Designing a minibinder for the Rhizobium tail terminator

Target, the Rhizobium tail terminator: MATFSDAVNAIEARLRDNWSATPIAFENDNEPETAGPDGKRKPWVLCEVVTTRSAIKSVGRPGNHITVTNGIVALTLFVPRGGGKTGREQARILADDLADIFRTVRFHQVEPGVYVQTWTPEIGPGNHAKSENPSGSWWAMSIMTPFEFYHRA

Starting binder: MSRRRRRFIAYELLLLARRLGLRDPEPEIEEILDELAEEFGEVEDEEDFAEALDEAVRRFRRRARRR

A model of the two together, with the target as the first chain:
């Protein structure tokens, strides 16, 4: 039986398999090593998979019910603050590349009717006042991609 | 505020609710979104959108502390 945990694992695996430009942190990970003795911080990405609504979509036919869980693949790109125009441009390139990983794709087809379908990613503005990121002065951009997880019950 | 930008802020607040362990955040999120739509009107440039998002986060944190 396919579970939400299977969908999360598939989403995380897709990111891991397709993204090598920066370190990735998943939920309950420590923040990656950022500043070393040289004082230079590196960009990094946080991946969070969140349900927005869980719903059963029944078609009303005996023995052929479709179950759908809706969620968001939330990618947060952190870059060092203070990079100016060049830093913003570089961050936007990374954000575009991240968005493409989950742009309208279907994966995790383990059996008929079981798969993850993502839709259109949306890239938000750079964020100046992320108070929940106190460890450093980061400029952050969010890439939010809706997904649907389909399975039969 | 456009439907697209409203949806983006909604997602950000859902993420925040999850990080804070809050249940059933949707009514408070919708209330904040309604407030911001009225106060910010049409949000056309990126700086105004970023400001709206920051304000949404601040308001949601205040409401979360009251729970």
């Amino acid at each position: 039986m396919a579970t939400f945990s299977d969908a999360v694992n598939a989403i995380e695996a897709r990111l891991r398999d397709n993204w090598s430009a920066t370190p990735i942190a998943f939920e309950n990970d420590n923040e990656p090593e950022t500043a070393g003795p040289d004082g230079k911080r590196k960009p990094w990405v946080l991946c969070e998979v969140v349900t927005t609504r869980s719903a059963i979509k029944s078609v009303g036919r005996p023995g052929n019910h479709i179950t759908v869980t809706n969620g968001i693949v939330a990618l947060t790109l952190f870059v060092p603050r203070g990079g100016g125009k060049t830093g913003r441009e570089q961050a936007r390139i990374l954000a575009d590349d991240l968005a493409d990983i989950f742009r309208t794709v279907r994966f995790h087809q383990v059996e008929p009717g079981v798969y993850v379908q993502t839709w259109t990613p949306e890239i938000g503005p750079g964020n100046h006042a992320k108070s929940e990121n106190p460890s450093g002065s980061w400029w952050a951009m969010s890439i939010m991609t809706p997904f649907e997880f389909y399975h039969r019950a | 505020m456009s439907r697209r930008r409203r949806r983006f802020i909604a997602y950000e607040l859902l993420l925040l609710a999850r990080r804070l362990g809050l249940r059933d955040p949707e009514p408070e999120i919708e209330e904040i979104l309604d407030e911001l739509a009225e106060e910010f009107g049409e949000v056309e440039d990126e700086e105004d959108f970023a400001e709206a998002l920051d304000e949404a986060v601040r308001r949601f944190r205040r409401r979360a502390r009251r729970r």

All structures and outcomes here are computational predictions, and none comes from an experiment.

1. Problem: Are E12V and R19E, both in the binder's first helix, worth making? Solution: Probably not; binding is predicted to fall. In the starting design, which is the first reference, E12 forms a salt bridge with target K130, hydrogen-bonds to S142 and touches M144, while R19 pairs with target E48. The variant cannot be placed reliably on the target. Valine cannot make those polar bonds, and E19 would face a like charge, so either change could be responsible.

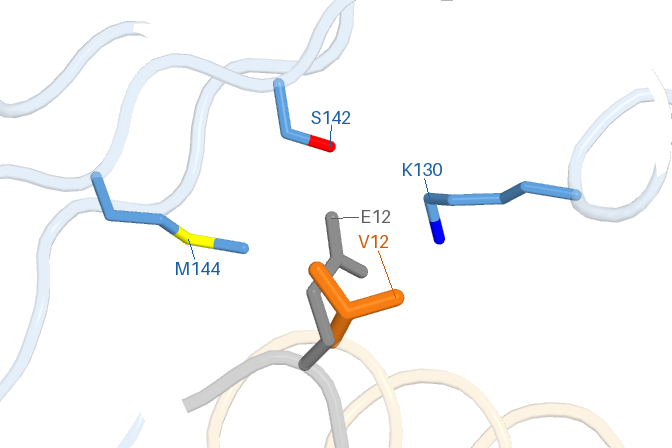
E12V beside target K130, S142 and M144, with the old side chain in gray, the new one in orange and target residues in blue. Dashes in these pictures mark polar contacts in a single prediction; the description keeps to bonds found in a majority of the models.

2. Problem: Relative to the reference, would E12L with R61A be expected to raise or lower binding? Solution: Lower it, most likely. Leucine removes the charge that binder E12 offers target K130, and alanine removes the salt bridge from R61, in the third helix, to target E132. No dependable binding arrangement emerges, so the two effects cannot be separated. The starting design stays.

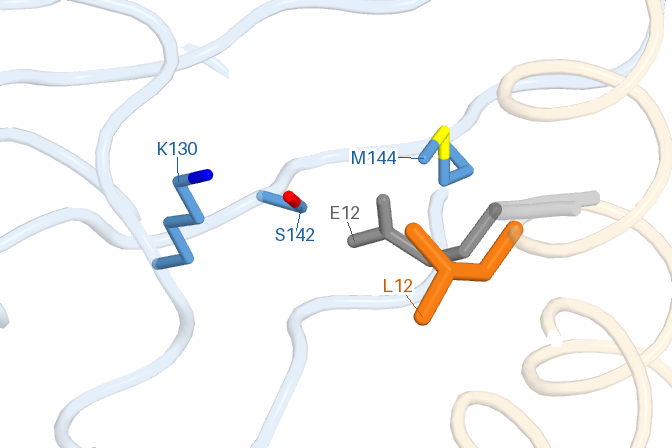
E12L with target K130, S142 and M144.

3. Problem: Does E26K with E46R improve binding, or is it a liability? Solution: Neither; the pair is predicted to be neutral. Binder position 26, in the second helix, makes no lasting contact with either side chain. In the third helix, position 46 trades a salt bridge with target R92 for a hydrogen bond to the backbone of G124. Binder E12 also settles against target K130, while L15 loses V50 and M144. Gains may offset losses, and neither change is kept.

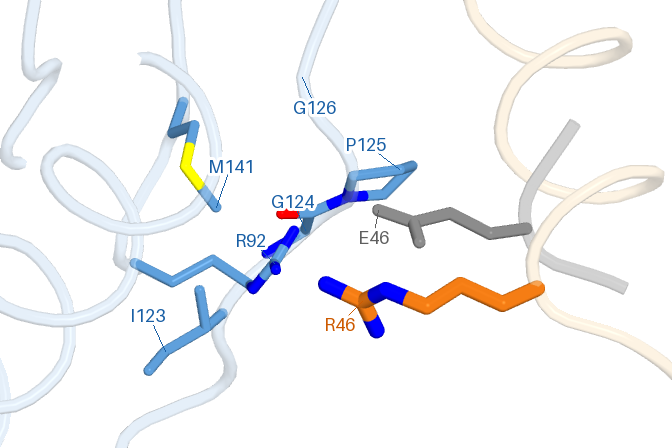
E46R with target R92, G124, P125 and their neighbors.

4. Problem: Will the target be bound less tightly after R19Q? Solution: No, about equally tightly, according to the prediction. The binder's salt bridge to target E48 becomes a hydrogen bond, and L15 loses touch with target V50. A long, neutral hydrogen-bond donor seems able to stand in for arginine here. With no gain, the reference keeps R19.

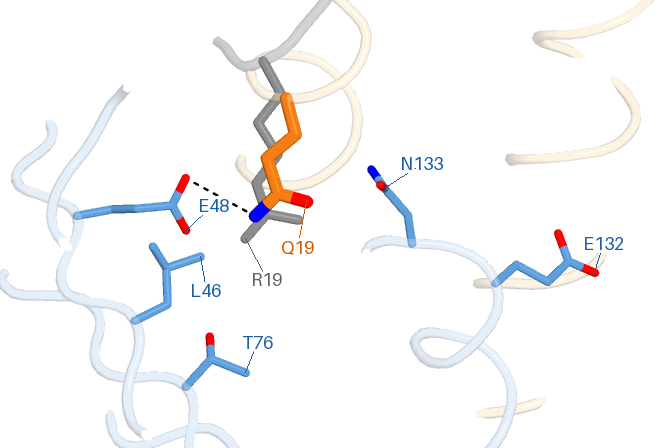
R19Q with target E48 and nearby residues, including L46 and T76.

5. Problem: Is D54S, in the binder's third helix, worth making? Solution: Not for binding; no change is expected. Serine hydrogen-bonds to target N127 just as aspartate does, which suggests that this loop contact needs no negative charge. The reference is unchanged.

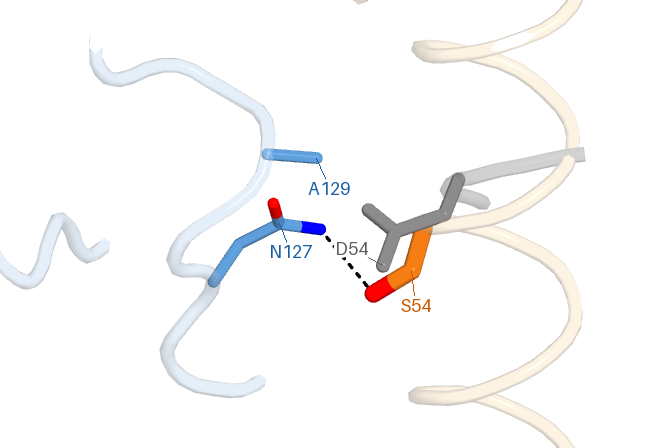
D54S with target N127 and A129.

6. Problem: Would L15S with E46L be expected to raise or lower binding? Solution: Lower it, most likely. Binder L15, in the first helix, lies across target strand residues E48, V50, A74 and M144, and E46 pairs with target R92. The variant's position on the target is uncertain. Variant 3 tolerates losing the R92 bridge, so the likelier cause is that small, polar serine cannot cover leucine's largely nonpolar patch. Both changes are dropped.

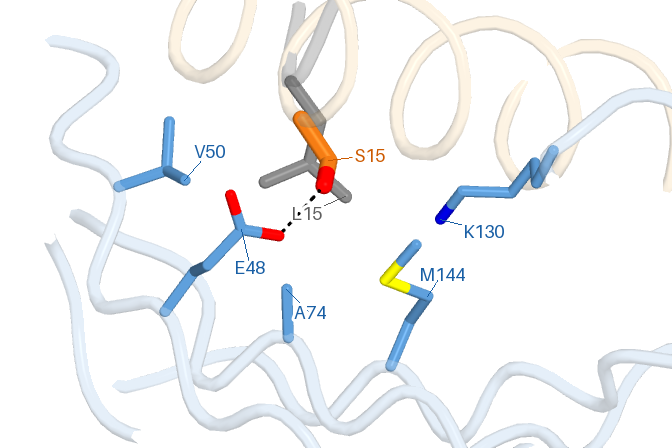
L15S with target E48, V50, A74, K130 and M144.

7. Problem: Is E46V with R61L an improvement or a liability? Solution: Neither; it is modelled as neutral. The binder's third helix gives up its salt bridges to target R92 and E132, with V46 only grazing P125 and L61 holding no contact. Binder D54 gains a hydrogen bond to the backbone of target H128, and L15 loses V50. The bridges appear dispensable, perhaps because water competes for exposed charges. The reference stands.

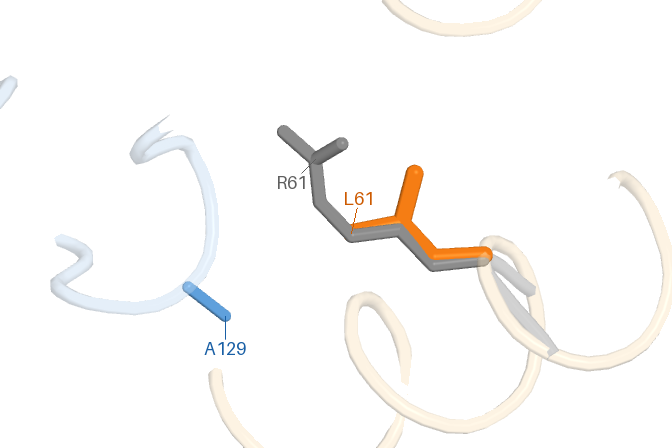
R61L near target A129, with the old binder laid onto the new pose.

8. Problem: Will the target be held less tightly after Y11T and A50L? Solution: No, the predicted grip is about the same. In the binder's first helix, T11 retains tyrosine's contacts with target I72 and M144. In the third, L50 reaches target N127 as well as P125. Binder R7 picks up target I72, but R4 loses E122, F8 loses I123 and L15 loses A74. Contacts seem to be redistributed without net benefit, and the pair is not kept.

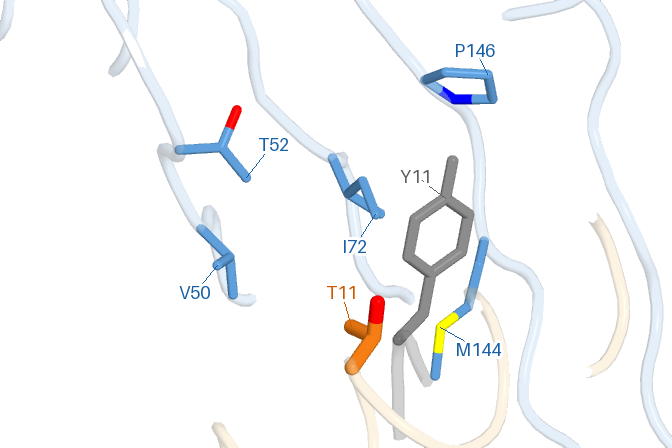
Y11T with target I72, M144 and neighboring V50, T52 and P146.

9. Problem: Consider L14I and L53I for the binder. Are they worth it? Solution: Probably, yes. A gain in binding is predicted. Position 14, in the first helix, has no persistent contact before or after. In the third helix, L53 only brushes target N127, whereas I53 rests against P125, and binder D54 gains a hydrogen bond to the backbone of target A129. Isoleucine's branching may fit the proline ring better, though neither change is tested alone. This variant becomes the reference.

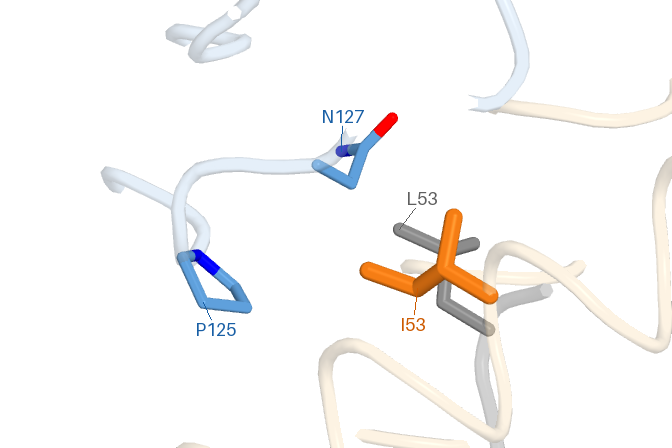
L53I with target P125 and N127.

10. Problem: Relative to the new reference, should E12Y with F49Y raise or lower binding? Solution: Raise it, most likely. Binder position 12 gives up its bonds to target K130 and S142 and lays a ring against A129 and M144. In the third helix, Y49 keeps phenylalanine's contact with target P125. Binder R7 gains a salt bridge to target E122 and Y11 gains E122 and P146, while D54 and V57 lose their contacts with A129. A broad ring may fill the space at position 12 as valine and leucine could not, but each of these came with a second change. Both tyrosines join the reference.

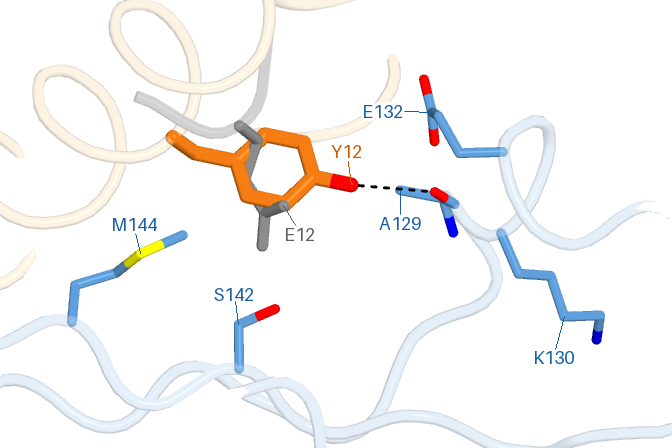
E12Y with target A129, K130, E132, S142 and M144.

11. Problem: Does L15I with R18Q help binding, or is it a liability? Solution: It is predicted to be a serious liability. Binder I15 keeps target A74 and M144 but trades E48 for V50 and I72. One turn along the helix, Q18 still touches target V50 but loses arginine's salt bridge to E27. Binder Y11 also loses target E122. The missing link to E27, a poorer fit of isoleucine, or both may explain the drop. Neither change is kept.

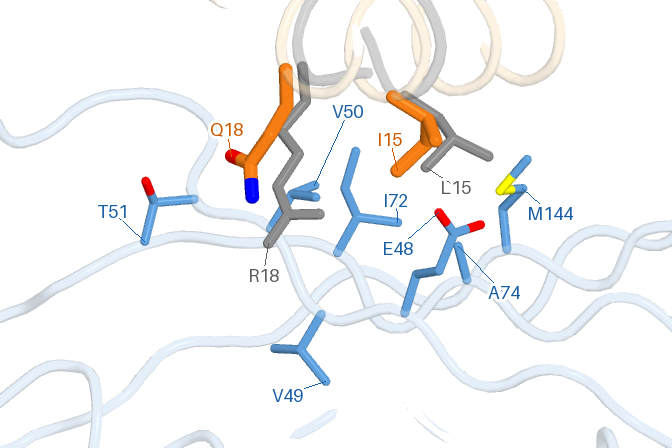
L15I and R18Q with target strand residues including E48, V50, I72, A74 and M144.

12. Problem: Will the target be bound less tightly after R18H? Solution: No, more tightly, the prediction says. Binder H18 replaces the salt bridge to target E27 with a hydrogen bond and stays against V50. A compact ring may serve both partners with less flexibility to lose than arginine has. This change is made alone, so the gain is its own, and H18 enters the reference.

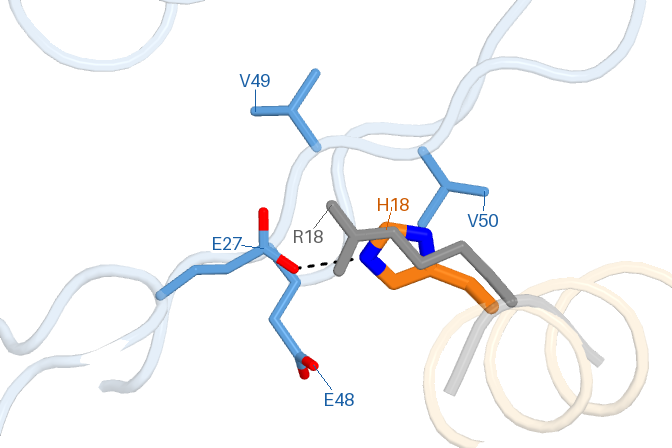
R18H with target E27, E48, V49 and V50.

13. Problem: Is Y11F worth making in the binder? Solution: Not for binding, which is expected to hold level. Phenylalanine meets the same target residues as tyrosine: I72, E122, M144 and P146. The contact is therefore probably a matter of nonpolar surface, with little owed to the hydroxyl. The reference keeps Y11.

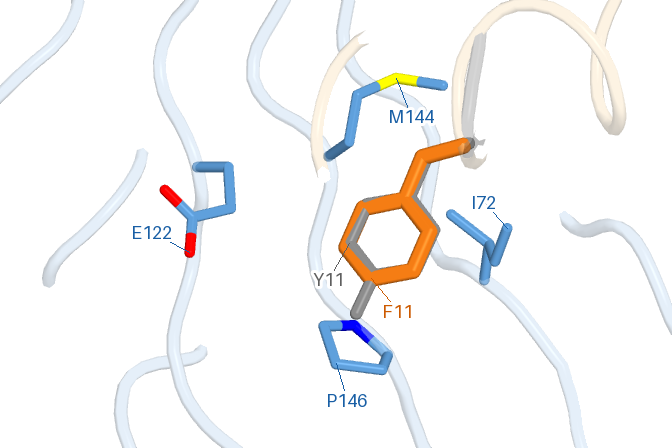
Y11F with target I72, E122, M144 and P146.

14. Problem: Which way would R7E with F8A be expected to move binding? Solution: Down, most likely. In the binder's first helix, R7 forms a salt bridge with target E122, while E7 finds no stable partner. Binder F8 spreads over target E122, I123, G124, H128, S142 and M144, of which alanine retains only E122. Lost burial and a like charge near E122 could both contribute. The reference stays as it is.

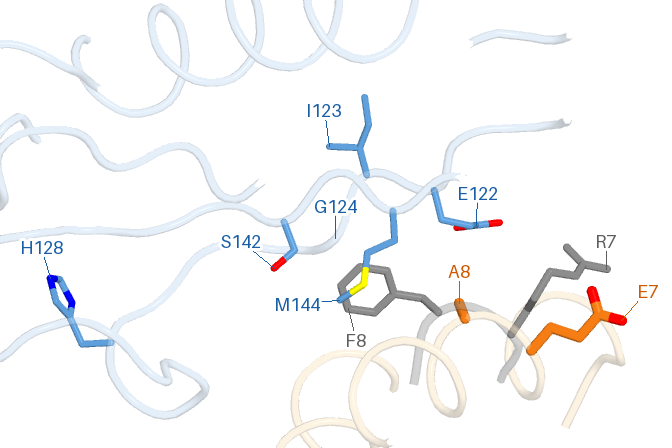
F8A and R7E with target E122, I123, G124, H128, S142 and M144.

15. Problem: Does D54S with R61E improve binding or harm it? Solution: Neither; the computed effect is neutral. In the current reference, binder D54 touches target A129 and hydrogen-bonds to the backbone of K130, whereas S54 bonds to the backbone of H128. Binder E61 loses arginine's bridge to target E132 and gains nothing in its place. As in variants 5 and 7, these positions seem forgiving. The changes are not carried forward.

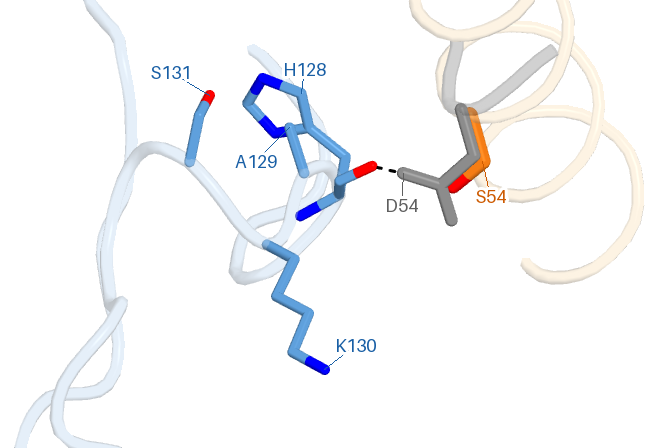
D54S with target H128, A129, K130 and S131.

16. Problem: Will the target be bound less tightly after Y11A and H18E? Solution: Yes, far less tightly by prediction. The variant has no well-defined placement on the target. Alanine probably covers too little of the surface that binder Y11 occupies on target I72, E122, M144 and P146. Glutamate at position 18 would put a negative charge beside target E27, histidine's hydrogen-bond partner. Either could drive the loss, and both are discarded.

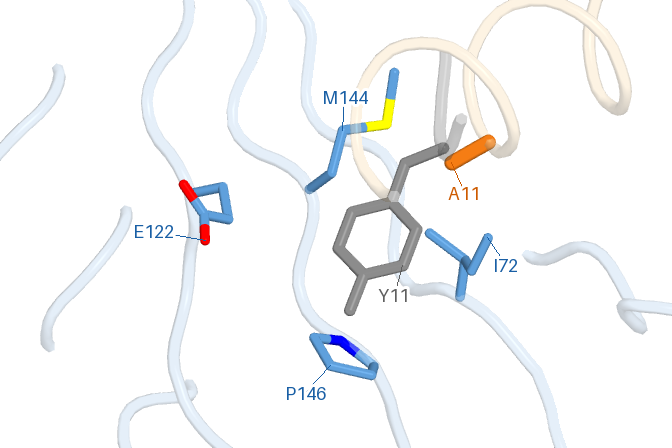
Y11A with target I72, E122, M144 and P146.

17. Problem: Is R19H a worthwhile change to the binder? Solution: Probably not; binding is predicted to fall. Histidine turns the salt bridge with target E48 into a hydrogen bond. Glutamine does the same without penalty in variant 4, on an earlier reference, so the contacts alone do not explain the loss. The stiffer ring may meet E48 at a poorer angle. R19 stays.

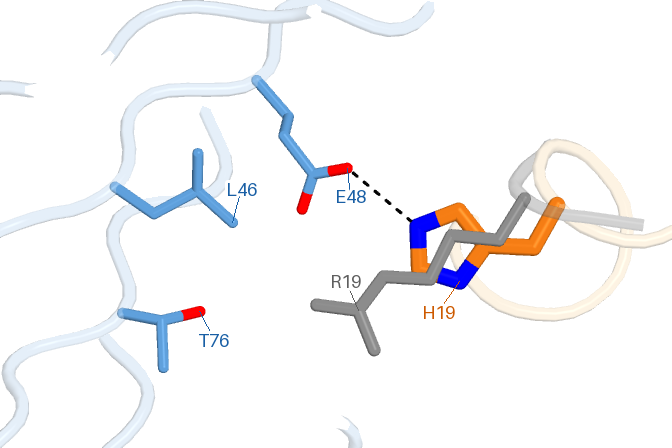
R19H with target L46, E48 and T76.

18. Problem: Would I14S with L15N be expected to raise or lower binding? Solution: Most likely lower it, by a large margin. In the reference, binder I14 now lies against target T52 and I72, and L15 against E48, A74 and M144. The variant yields no trustworthy bound structure. Polar side chains are presumably costly to bury on this mostly nonpolar strand surface, although the share of each is unknown. Neither is kept.

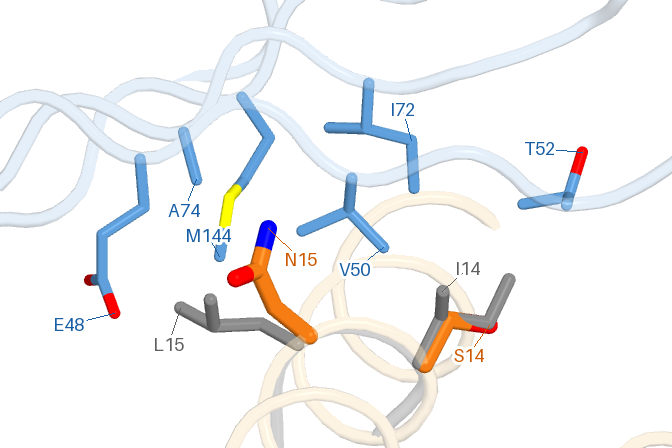
L15N and I14S with target E48, V50, T52, I72, A74 and M144, the variant laid onto the earlier design's pose.

The best design overall is variant 12, which carries E12Y, L14I, R18H, F49Y and L53I. It is predicted to bind far better than the starting design, and its interface is modelled with confidence.

Final binder: MSRRRRRFIAYYLILLAHRLGLRDPEPEIEEILDELAEEFGEVEDEEDYAEAIDEAVRRFRRRARRR

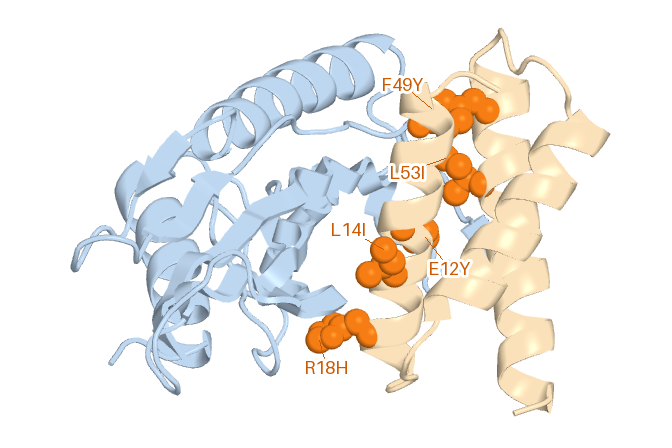
The final complex, with the target in pale blue, the binder in pale orange and side chains that differ from the start as orange spheres.

The predictions favor a first helix that covers the target's strand surface around I72, A74 and M144 with nonpolar side chains. That means aromatic rings at binder positions 8 and 12, isoleucine at 14 and leucine at 15. Position 11 accepts tyrosine or phenylalanine, and threonine is tolerated in one earlier pairing. Around this patch, the target's acidic residues are best met by hydrogen-bond donors or positive charges: binder H18 for E27, R19 for E48 (with glutamine a possible substitute), and R4 and R7 for E122. On the third helix, the favored design sets Y49 and I53 against target P125, while positions 46, 54 and 61 appear tolerant.

The predictions argue against histidine at binder position 19 and against acidic residues at 7, 18 or 19. They also disfavor alanine at 8 or 11, valine or leucine at 12, polar residues at 14 or 15, and L15I combined with R18Q. Apart from R19H, these warnings come from paired changes, so the blame on any one residue remains an inference.